The target is small ribosomal subunit protein uS11 from the Parcubacteria group: MVRSRRRKVIRQVRTGHAHVQATYNNTIVTLSDLQGNVLAWSSAGRMGFRGPKKSTPYAAGVIVRDVVEKVKPYGLSEVSVFVRGVGSGREAAIRALHANGLQVLSIRDVTPIPHNGCRPPRPRRV

Our starting binder is a nanobody, numbered sequentially along its chain: DVQLQASGGGSVQAGGSLRLSCVASQNVSSFLTVGWYRQVPGSQRERVALISFDSTIYAGSVEGRFTISRDNAKNSIYLQMNNLKPEDSAVYYCRASRYRDYWGQGTQVTVSS

Predicted structure:
Amino acid sequence: MVRSRRRKVIRQVRTGHAHVQATYNNTIVTLSDLQGNVLAWSSAGRMGFRGPKKSTPYAAGVIVRDVVEKVKPYGLSEVSVFVRGVGSGREAAIRALHANGLQVLSIRDVTPIPHNGCRPPRPRRV
Amino acid sequence: DVQLQASGGGSVQAGGSLRLSCVASQNVSSFLTVGWYRQVPGSQRERVALISFDSTIYAGSVEGRFTISRDNAKNSIYLQMNNLKPEDSAVYYCRASRYRDYWGQGTQVTVSS
């Protein structure tokens, strides 16, 4: 709770990471600093989407607008993007990061490669 | 697999110009980011210039002197380097990114006083 303080300083984070989880049944976007400390996150469920609509490009756009608004006090301007999953909203989320004023520095797929029975999430259908 | 072939490096005196080229084995318009990085031995590879979607980003040390461009018809990425300084001497690598990173083999730029 902030009361009666005139000089509250919010630390500035010009460059950070964007983590996009675009799975079969959800889309989550998290913005963090370079050390991995979360600044804000949003998801399809949090924005009121249900069922198959959680993985749509439209939901991805709504999620990104929400999370970018939440990090405005930090002054975030550049992100390296790390994407997990192959859901249909993942490219839409990346494009929305750019459309909402963030400079996308790189895009890396960090979906885990299976070992001894571990499997990546299956691509989802819209 | 995508292959990037970098060329155009060489030796030049300070104040000179060079144009680096990077030819991709597939359509460069398919990448969301393309750019040039440079590295001197013993240092980390640093970003020089980037095209991200429809925006360009330059390192402060090269802004106003270097220009990145993309020619989708030739599947090529260029770096026009003007008013070169000795501190610009490095191996220059082109990079293209869309869910995976692809790197060129590098081209040496040497700027002498």

Let's look at the site. On one side, a target helix presents Arg90, Glu91, Ile94, Arg95 and His98. A loop carrying Gln103, Val104 and Leu105 then leads into a strand running from Ser106 to Asp109, with the strand residues Glu78 and Val83 nearby. The nanobody covers this surface with all its CDR loops and the framework residue Arg47.

Every structure here is computed, and every verdict on binding is a prediction drawn from a modelled interface, with nothing measured. A script picks each edit to the binder and applies it to the best sequence so far, which we call the working design.

## Design 1: position 52

We begin in CDR2, with lysine in place of Ser52. The bottom line on this edit is much poorer predicted binding.

The binder's serine makes a hydrogen bond to the backbone of target Val104. With lysine, the model cannot settle on a reliable complex, so we have no new contacts to read. A serine that reaches the target's backbone must sit close to it, and a long, charged chain probably cannot do the same job. We keep serine.

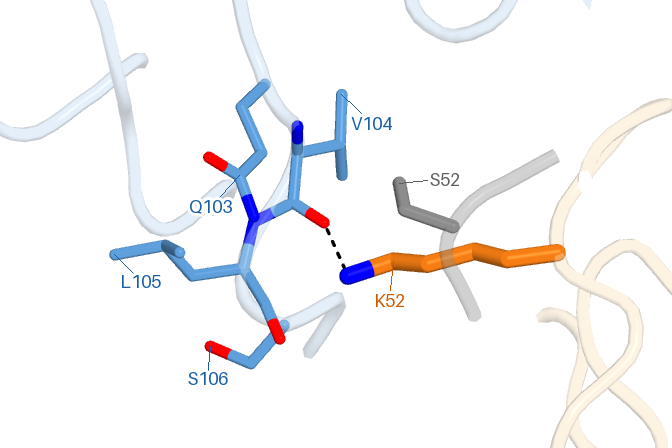
Lysine in place of Ser52 beside target Gln103 to Ser106, with the old side chain in gray, the new one in orange and the target's residues in blue. Throughout, dashed lines are the polar contacts of just the one model drawn; the text follows the consensus of the predictions, so the two can differ.

## Design 2: position 53

One step along CDR2, we have tryptophan in place of Phe53. With it introduced, the predicted affinity falls sharply.

Phenylalanine lies against target Ile94, Arg95, His98 and Val104, spanning the helix and the loop. The tryptophan version yields no trustworthy arrangement of the two proteins. Both residues are aromatic, so the larger double ring may simply be the wrong shape for this patch. Phe53 stays.

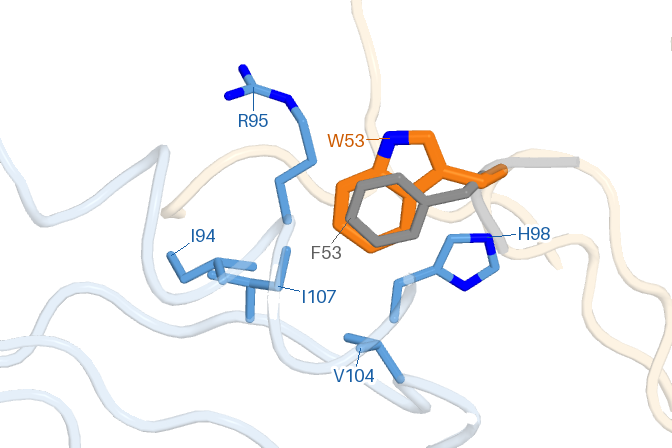
Tryptophan in place of Phe53, with target Ile94, Arg95, His98, Val104 and Ile107.

## Design 3: position 54

Next in the loop comes alanine in place of Asp54. According to the structural model, this decreases binding to the target.

Aspartate forms a hydrogen bond with His98 on the target helix. Alanine's methyl group cannot do that, and it only grazes the histidine. The lost polar partnership is the likely cost, and we retain aspartate.

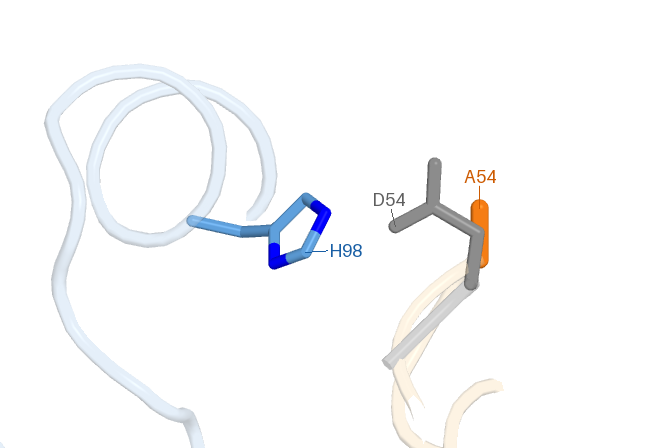
Alanine in place of Asp54, next to target His98.

## Design 4: position 97

Now we move to CDR3, with lysine in place of Ser97. This binder is predicted to be a far weaker hit than the working design.

The serine hydrogen-bonds to the backbone of Ile107 in the target strand. Once lysine is there, the model loses confidence in how the binder sits. Space is plausibly tight so near the strand, and a positive charge close to target Arg108 may not help. The working design is unchanged.

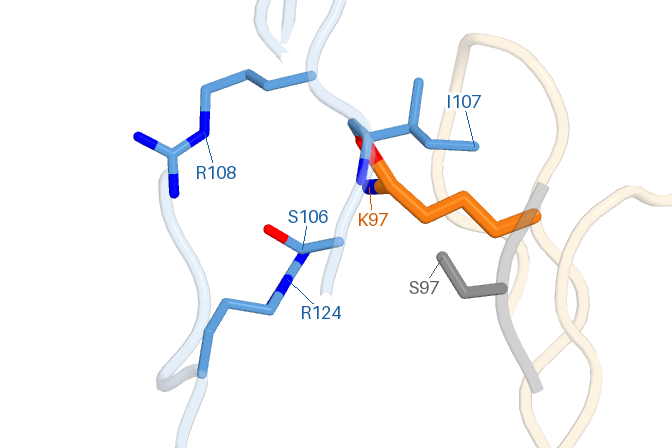
Lysine in place of Ser97, with target Ser106, Ile107, Arg108 and Arg124.

## Design 5: position 57

Back in CDR2, the edit is lysine in place of Ile57. Its predicted effect on target engagement is an improvement over the working design.

Isoleucine rests against target Gln103, and lysine does too. The new contacts appear elsewhere: binder Leu50 now reaches target Gln103, and binder Ser97 meets target Ser106. Lysine offers a hydrocarbon stem with a water-friendly tip, which may suit this polar neighbourhood and let the interface settle more closely. Target Glu78 is nearby, but lysine forms no salt bridge with it in this model. We carry Lys57 forward.

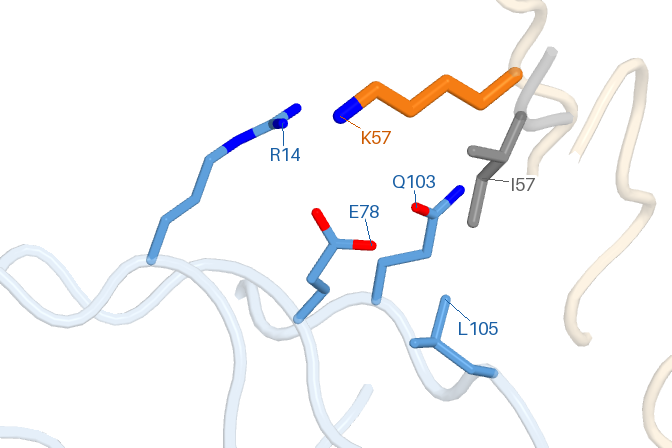
Lysine in place of Ile57, with target Arg14, Glu78, Gln103 and Leu105.

## Design 6: position 53

With Lys57 on board, we return to tryptophan in place of Phe53. The bottom line is far poorer predicted binding.

This time we can inspect the complex. Tryptophan touches the same target residues as phenylalanine: Ile94, Arg95, His98 and Val104. The binder's own Arg95 even gains a hydrogen bond to the backbone of target Leu105. These contacts do not explain the drop, and they remind us that touching the same neighbours need not mean fitting equally well. We stay with phenylalanine.

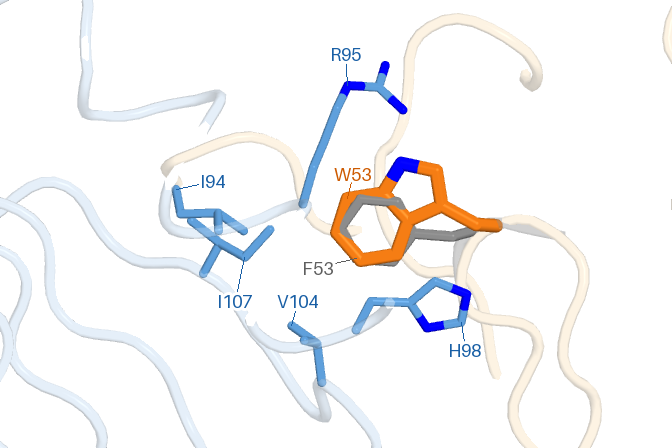
Tryptophan in place of Phe53 in the Lys57 background, with target Ile94, Arg95, His98, Val104 and Ile107.

## Design 7: position 52

Lysine in place of Ser52 also gets a run in the new background. With it introduced, the computed affinity drops steeply.

Again we go from a serine bonded to the backbone of target Val104 to a binder the model cannot place reliably. The same result in both backgrounds suggests a local problem that Lys57 cannot offset. The edit is set aside.

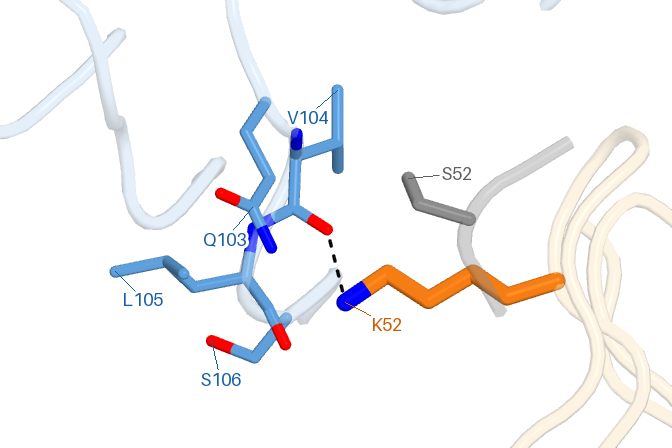
Lysine in place of Ser52 in the Lys57 background, beside target Gln103 to Ser106.

## Design 8: position 97

Here we have leucine in place of Ser97. The structural model says this greatly decreases binding.

In the working design, serine both touches target Ser106 and bonds to the backbone of target Ile107. Leucine gives no dependable complex. Since it is uncharged, charge alone is unlikely to account for the losses at this position. What leucine and lysine both lack is a polar group close to their own backbone. Serine remains.

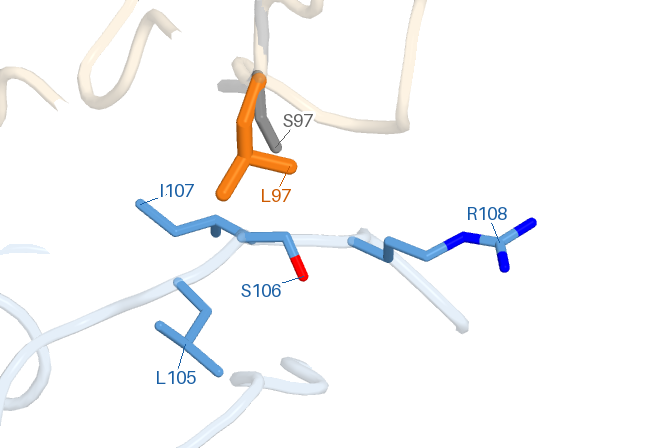
Leucine in place of Ser97, laid onto the earlier design's pose beside target Leu105 to Arg108.

## Design 9: position 53

Now consider isoleucine in place of Phe53. This binder comes out as a much weaker predicted hit than the working design.

The ring's contacts with target Ile94, Arg95, His98 and Val104 give way to an uncertain placement. Isoleucine is hydrophobic, but it is shorter, branched and has no flat face. Greasiness alone seems insufficient to bridge helix and loop, so we leave this edit behind.

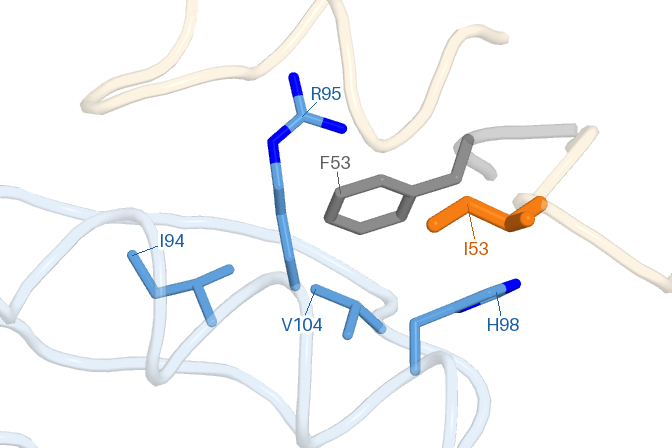
Isoleucine in place of Phe53, with target Ile94, Arg95, His98 and Val104.

## Design 10: position 53

At the same spot, we try histidine in place of Phe53. Predicted target engagement is greatly reduced relative to the working design.

Histidine keeps a flat ring, yet the model finds no convincing way to seat the binder. That ring is smaller and more polar than phenylalanine's, and probably a poor partner for target Ile94 and Val104. Phenylalanine holds its place.

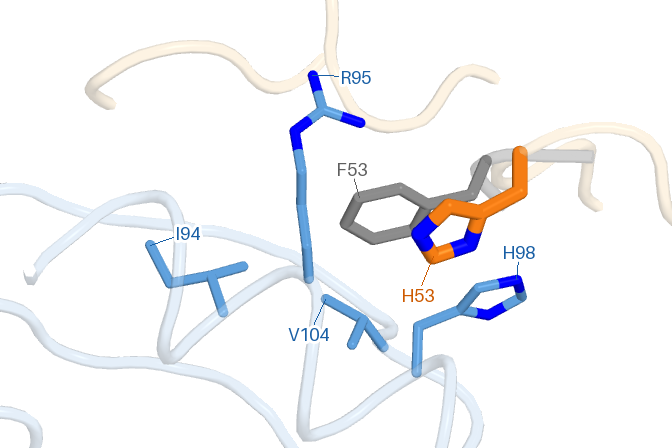
Histidine in place of Phe53, laid onto the earlier design's pose with target Ile94, Arg95, His98 and Val104.

## Design 11: position 100

Over in CDR3, the edit is methionine in place of Arg100. The bottom line is that predicted binding is essentially unaffected.

Arginine only brushes target Ile107, and methionine does no more. Binder Arg95 picks up a hydrogen bond to target Ser106, with no evident payoff. When removing a charge changes so little, we can infer that the side chain is contributing little. With nothing gained, we keep Arg100.

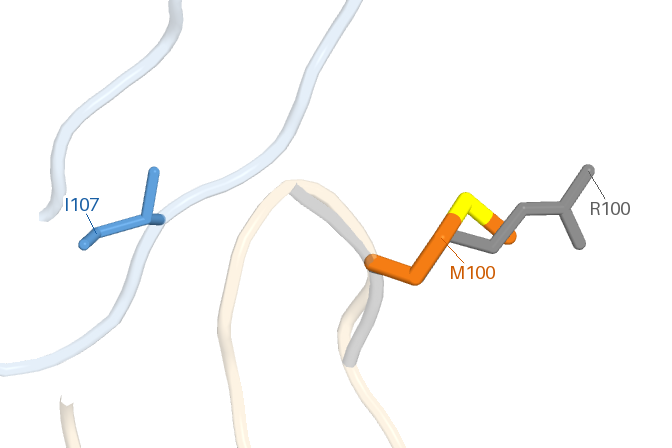
Methionine in place of Arg100, near target Ile107.

## Design 12: position 53

Next is aspartate in place of Phe53. With this edit introduced, the modelled affinity falls a long way.

You might imagine a carboxylate pairing with target Arg95 or His98, but no credible complex emerges. Aspartate gives up the ring that covers target Ile94 and Val104, and it would bring a charge against those nonpolar residues. Taken together, the variants suggest that this patch selects for size, flatness and hydrophobicity at once. We keep Phe53.

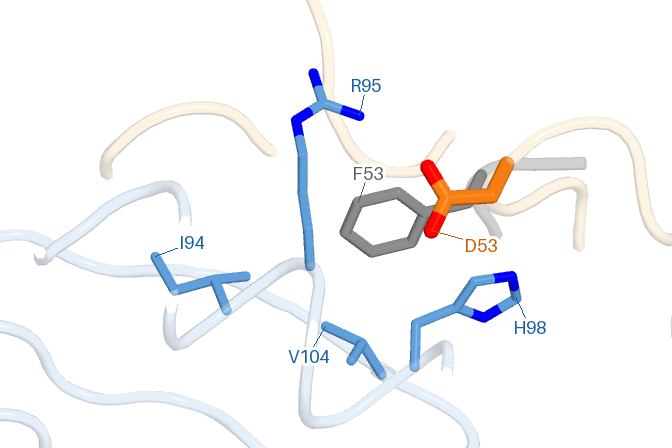
Aspartate in place of Phe53, laid onto the earlier design's pose with target Ile94, Arg95, His98 and Val104.

## Design 13: position 33

We turn to CDR1, with valine in place of Thr33. According to the structural model, this increases binding to the target.

In the working design, threonine sits against target Val104 and Leu105 and hydrogen-bonds to the backbone of the latter. Valine has nearly the same shape, with a methyl where the hydroxyl was. It keeps both neighbours and loses the bond, while binder Tyr99 slips away from target Val83.

How can that be a gain? A buried hydroxyl has to give up its bonds to water, so its hydrogen bond may bring little net benefit. Among these nonpolar neighbours, a methyl is plausibly the better match. Val33 joins Lys57 in the working design.

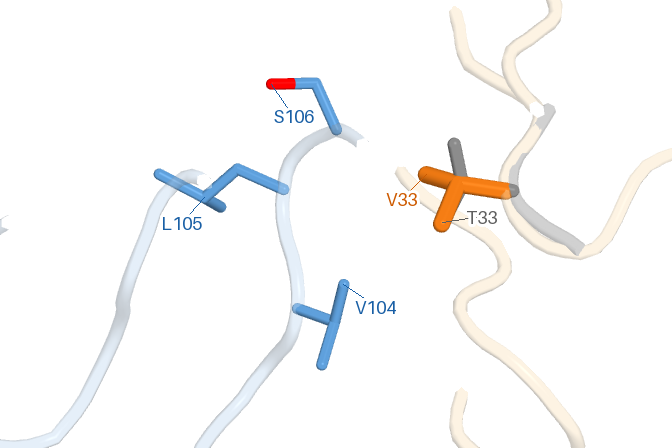
Valine in place of Thr33, with target Val104, Leu105 and Ser106.

## Design 14: position 101

In CDR3 we now put glutamine in place of Asp101. The prediction is a weaker hit than the working design.

Aspartate lies against target Arg108, whereas glutamine only skims Ser106, Ile107 and Arg108. The interface shifts elsewhere too. Binder Lys57 takes over the salt bridge to target Glu78 from binder Arg47, and binder Tyr99 regains target Val83. Meanwhile, binder Leu50 and Ser97 lose touch with target Gln103 and Ser106, respectively.

A negative charge beside Arg108 is probably useful even without a modelled salt bridge, though the wider rearrangement may share the blame. Asp101 stays.

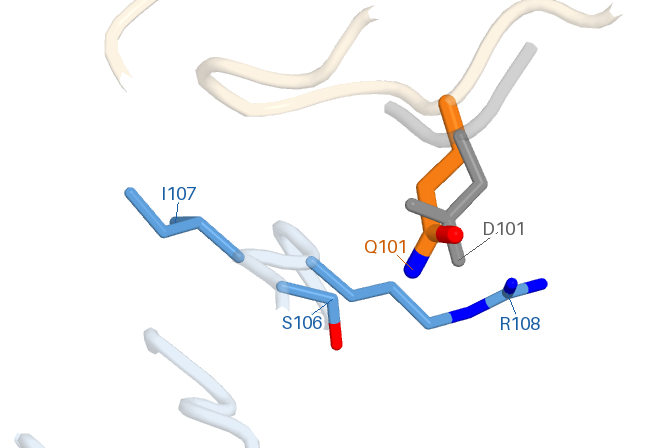
Glutamine in place of Asp101, with target Ser106, Ile107 and Arg108.

## Design 15: position 52

This design has glycine in place of Ser52. Its computed effect on target engagement is a large reduction.

The hydrogen bond to the backbone of target Val104 disappears, leaving only a glancing contact with target His98. Glycine cannot be too bulky, so crowding is not the whole story at this position. Both glycine and lysine remove the short hydroxyl side chain, which points to that bond as what matters, though glycine may also loosen the loop. We retain serine.

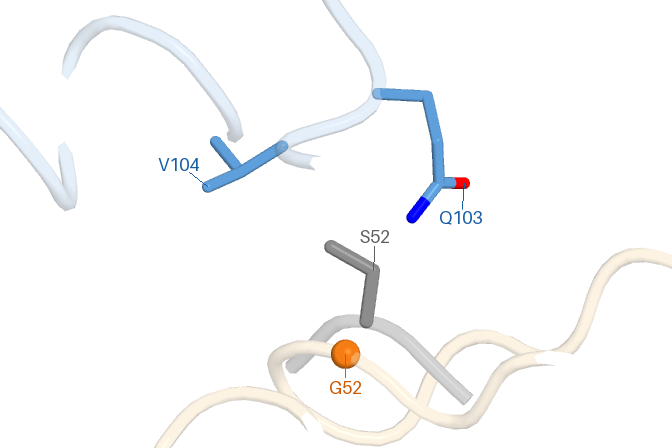
Glycine in place of Ser52, with target Gln103 and Val104.

## Design 16: position 97

Now we have asparagine in place of Ser97. The bottom line is that predicted binding stays about the same.

Asparagine preserves the contact with target Ser106 and the hydrogen bond to the backbone of Ile107, and it also leans against Ile107. Elsewhere there is a trade. Binder Lys57 gains a salt bridge to target Glu78, and binder Arg95 bonds to the backbone of target Leu105, while binder Leu50 and Asp101 lose their contacts with target Gln103 and Arg108, respectively.

Asparagine is about as large as leucine, so the ability to make that backbone bond likely explains why it is tolerated. It offers no clear advantage, and Ser97 stays.

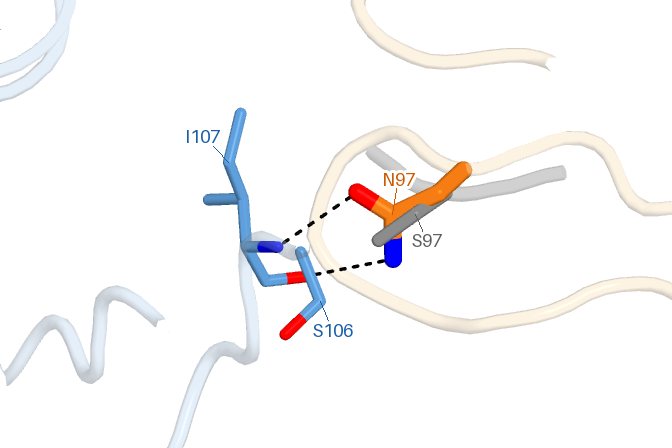
Asparagine in place of Ser97, with target Ser106 and Ile107.

## What this target wants

The best design overall carries lysine in place of Ile57 and valine in place of Thr33. It has a confidently modelled interface and is predicted to bind far better than our starting nanobody.

Here is its sequence: DVQLQASGGGSVQAGGSLRLSCVASQNVSSFLVVGWYRQVPGSQRERVALISFDSTKYAGSVEGRFTISRDNAKNSIYLQMNNLKPEDSAVYYCRASRYRDYWGQGTQVTVSS

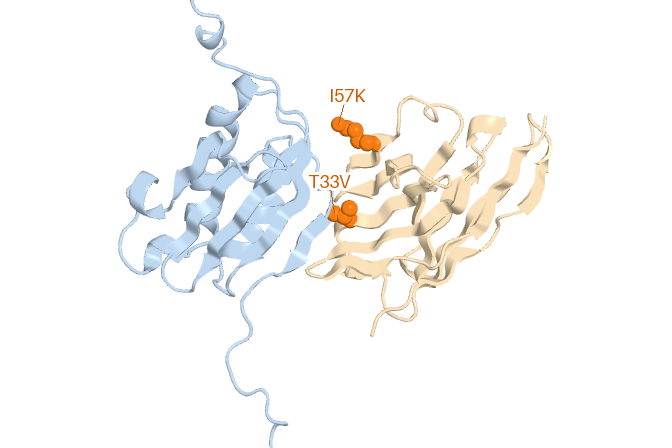
The whole final complex, with the target in pale blue, the binder in pale orange and the side chains of Val33 and Lys57 as orange spheres.

The predictions favor phenylalanine at binder position 53, lying across target Ile94, Arg95, His98 and Val104. They also favor short polar side chains that reach the target's exposed backbone: serine at 52 for Val104, and serine or asparagine at 97 for Ile107.

Around those anchors, they prefer valine at binder position 33 against target Val104 and Leu105, lysine at 57 beside target Gln103, and aspartates at 54 and 101 facing target His98 and Arg108. Binder position 100 accepts either arginine or methionine, and its backbone bonds to that of target Ile107 in the final model.

Other binder residues contribute contacts but were never edited, so their preferences are unknown. Arg47 and Arg98 form salt bridges with target Glu78 and Glu91, respectively. Leu32 and Leu50 cover target Ile107 and Leu105, and Tyr99 lies against the target helix while pairing its backbone with the strand.

What the predictions discourage is reshaping the ring at 53, removing either aspartate, or putting a residue at 52 or 97 that cannot make the backbone hydrogen bond. They favor leaving those anchors intact and matching the side chains around them to the polarity of their neighbours.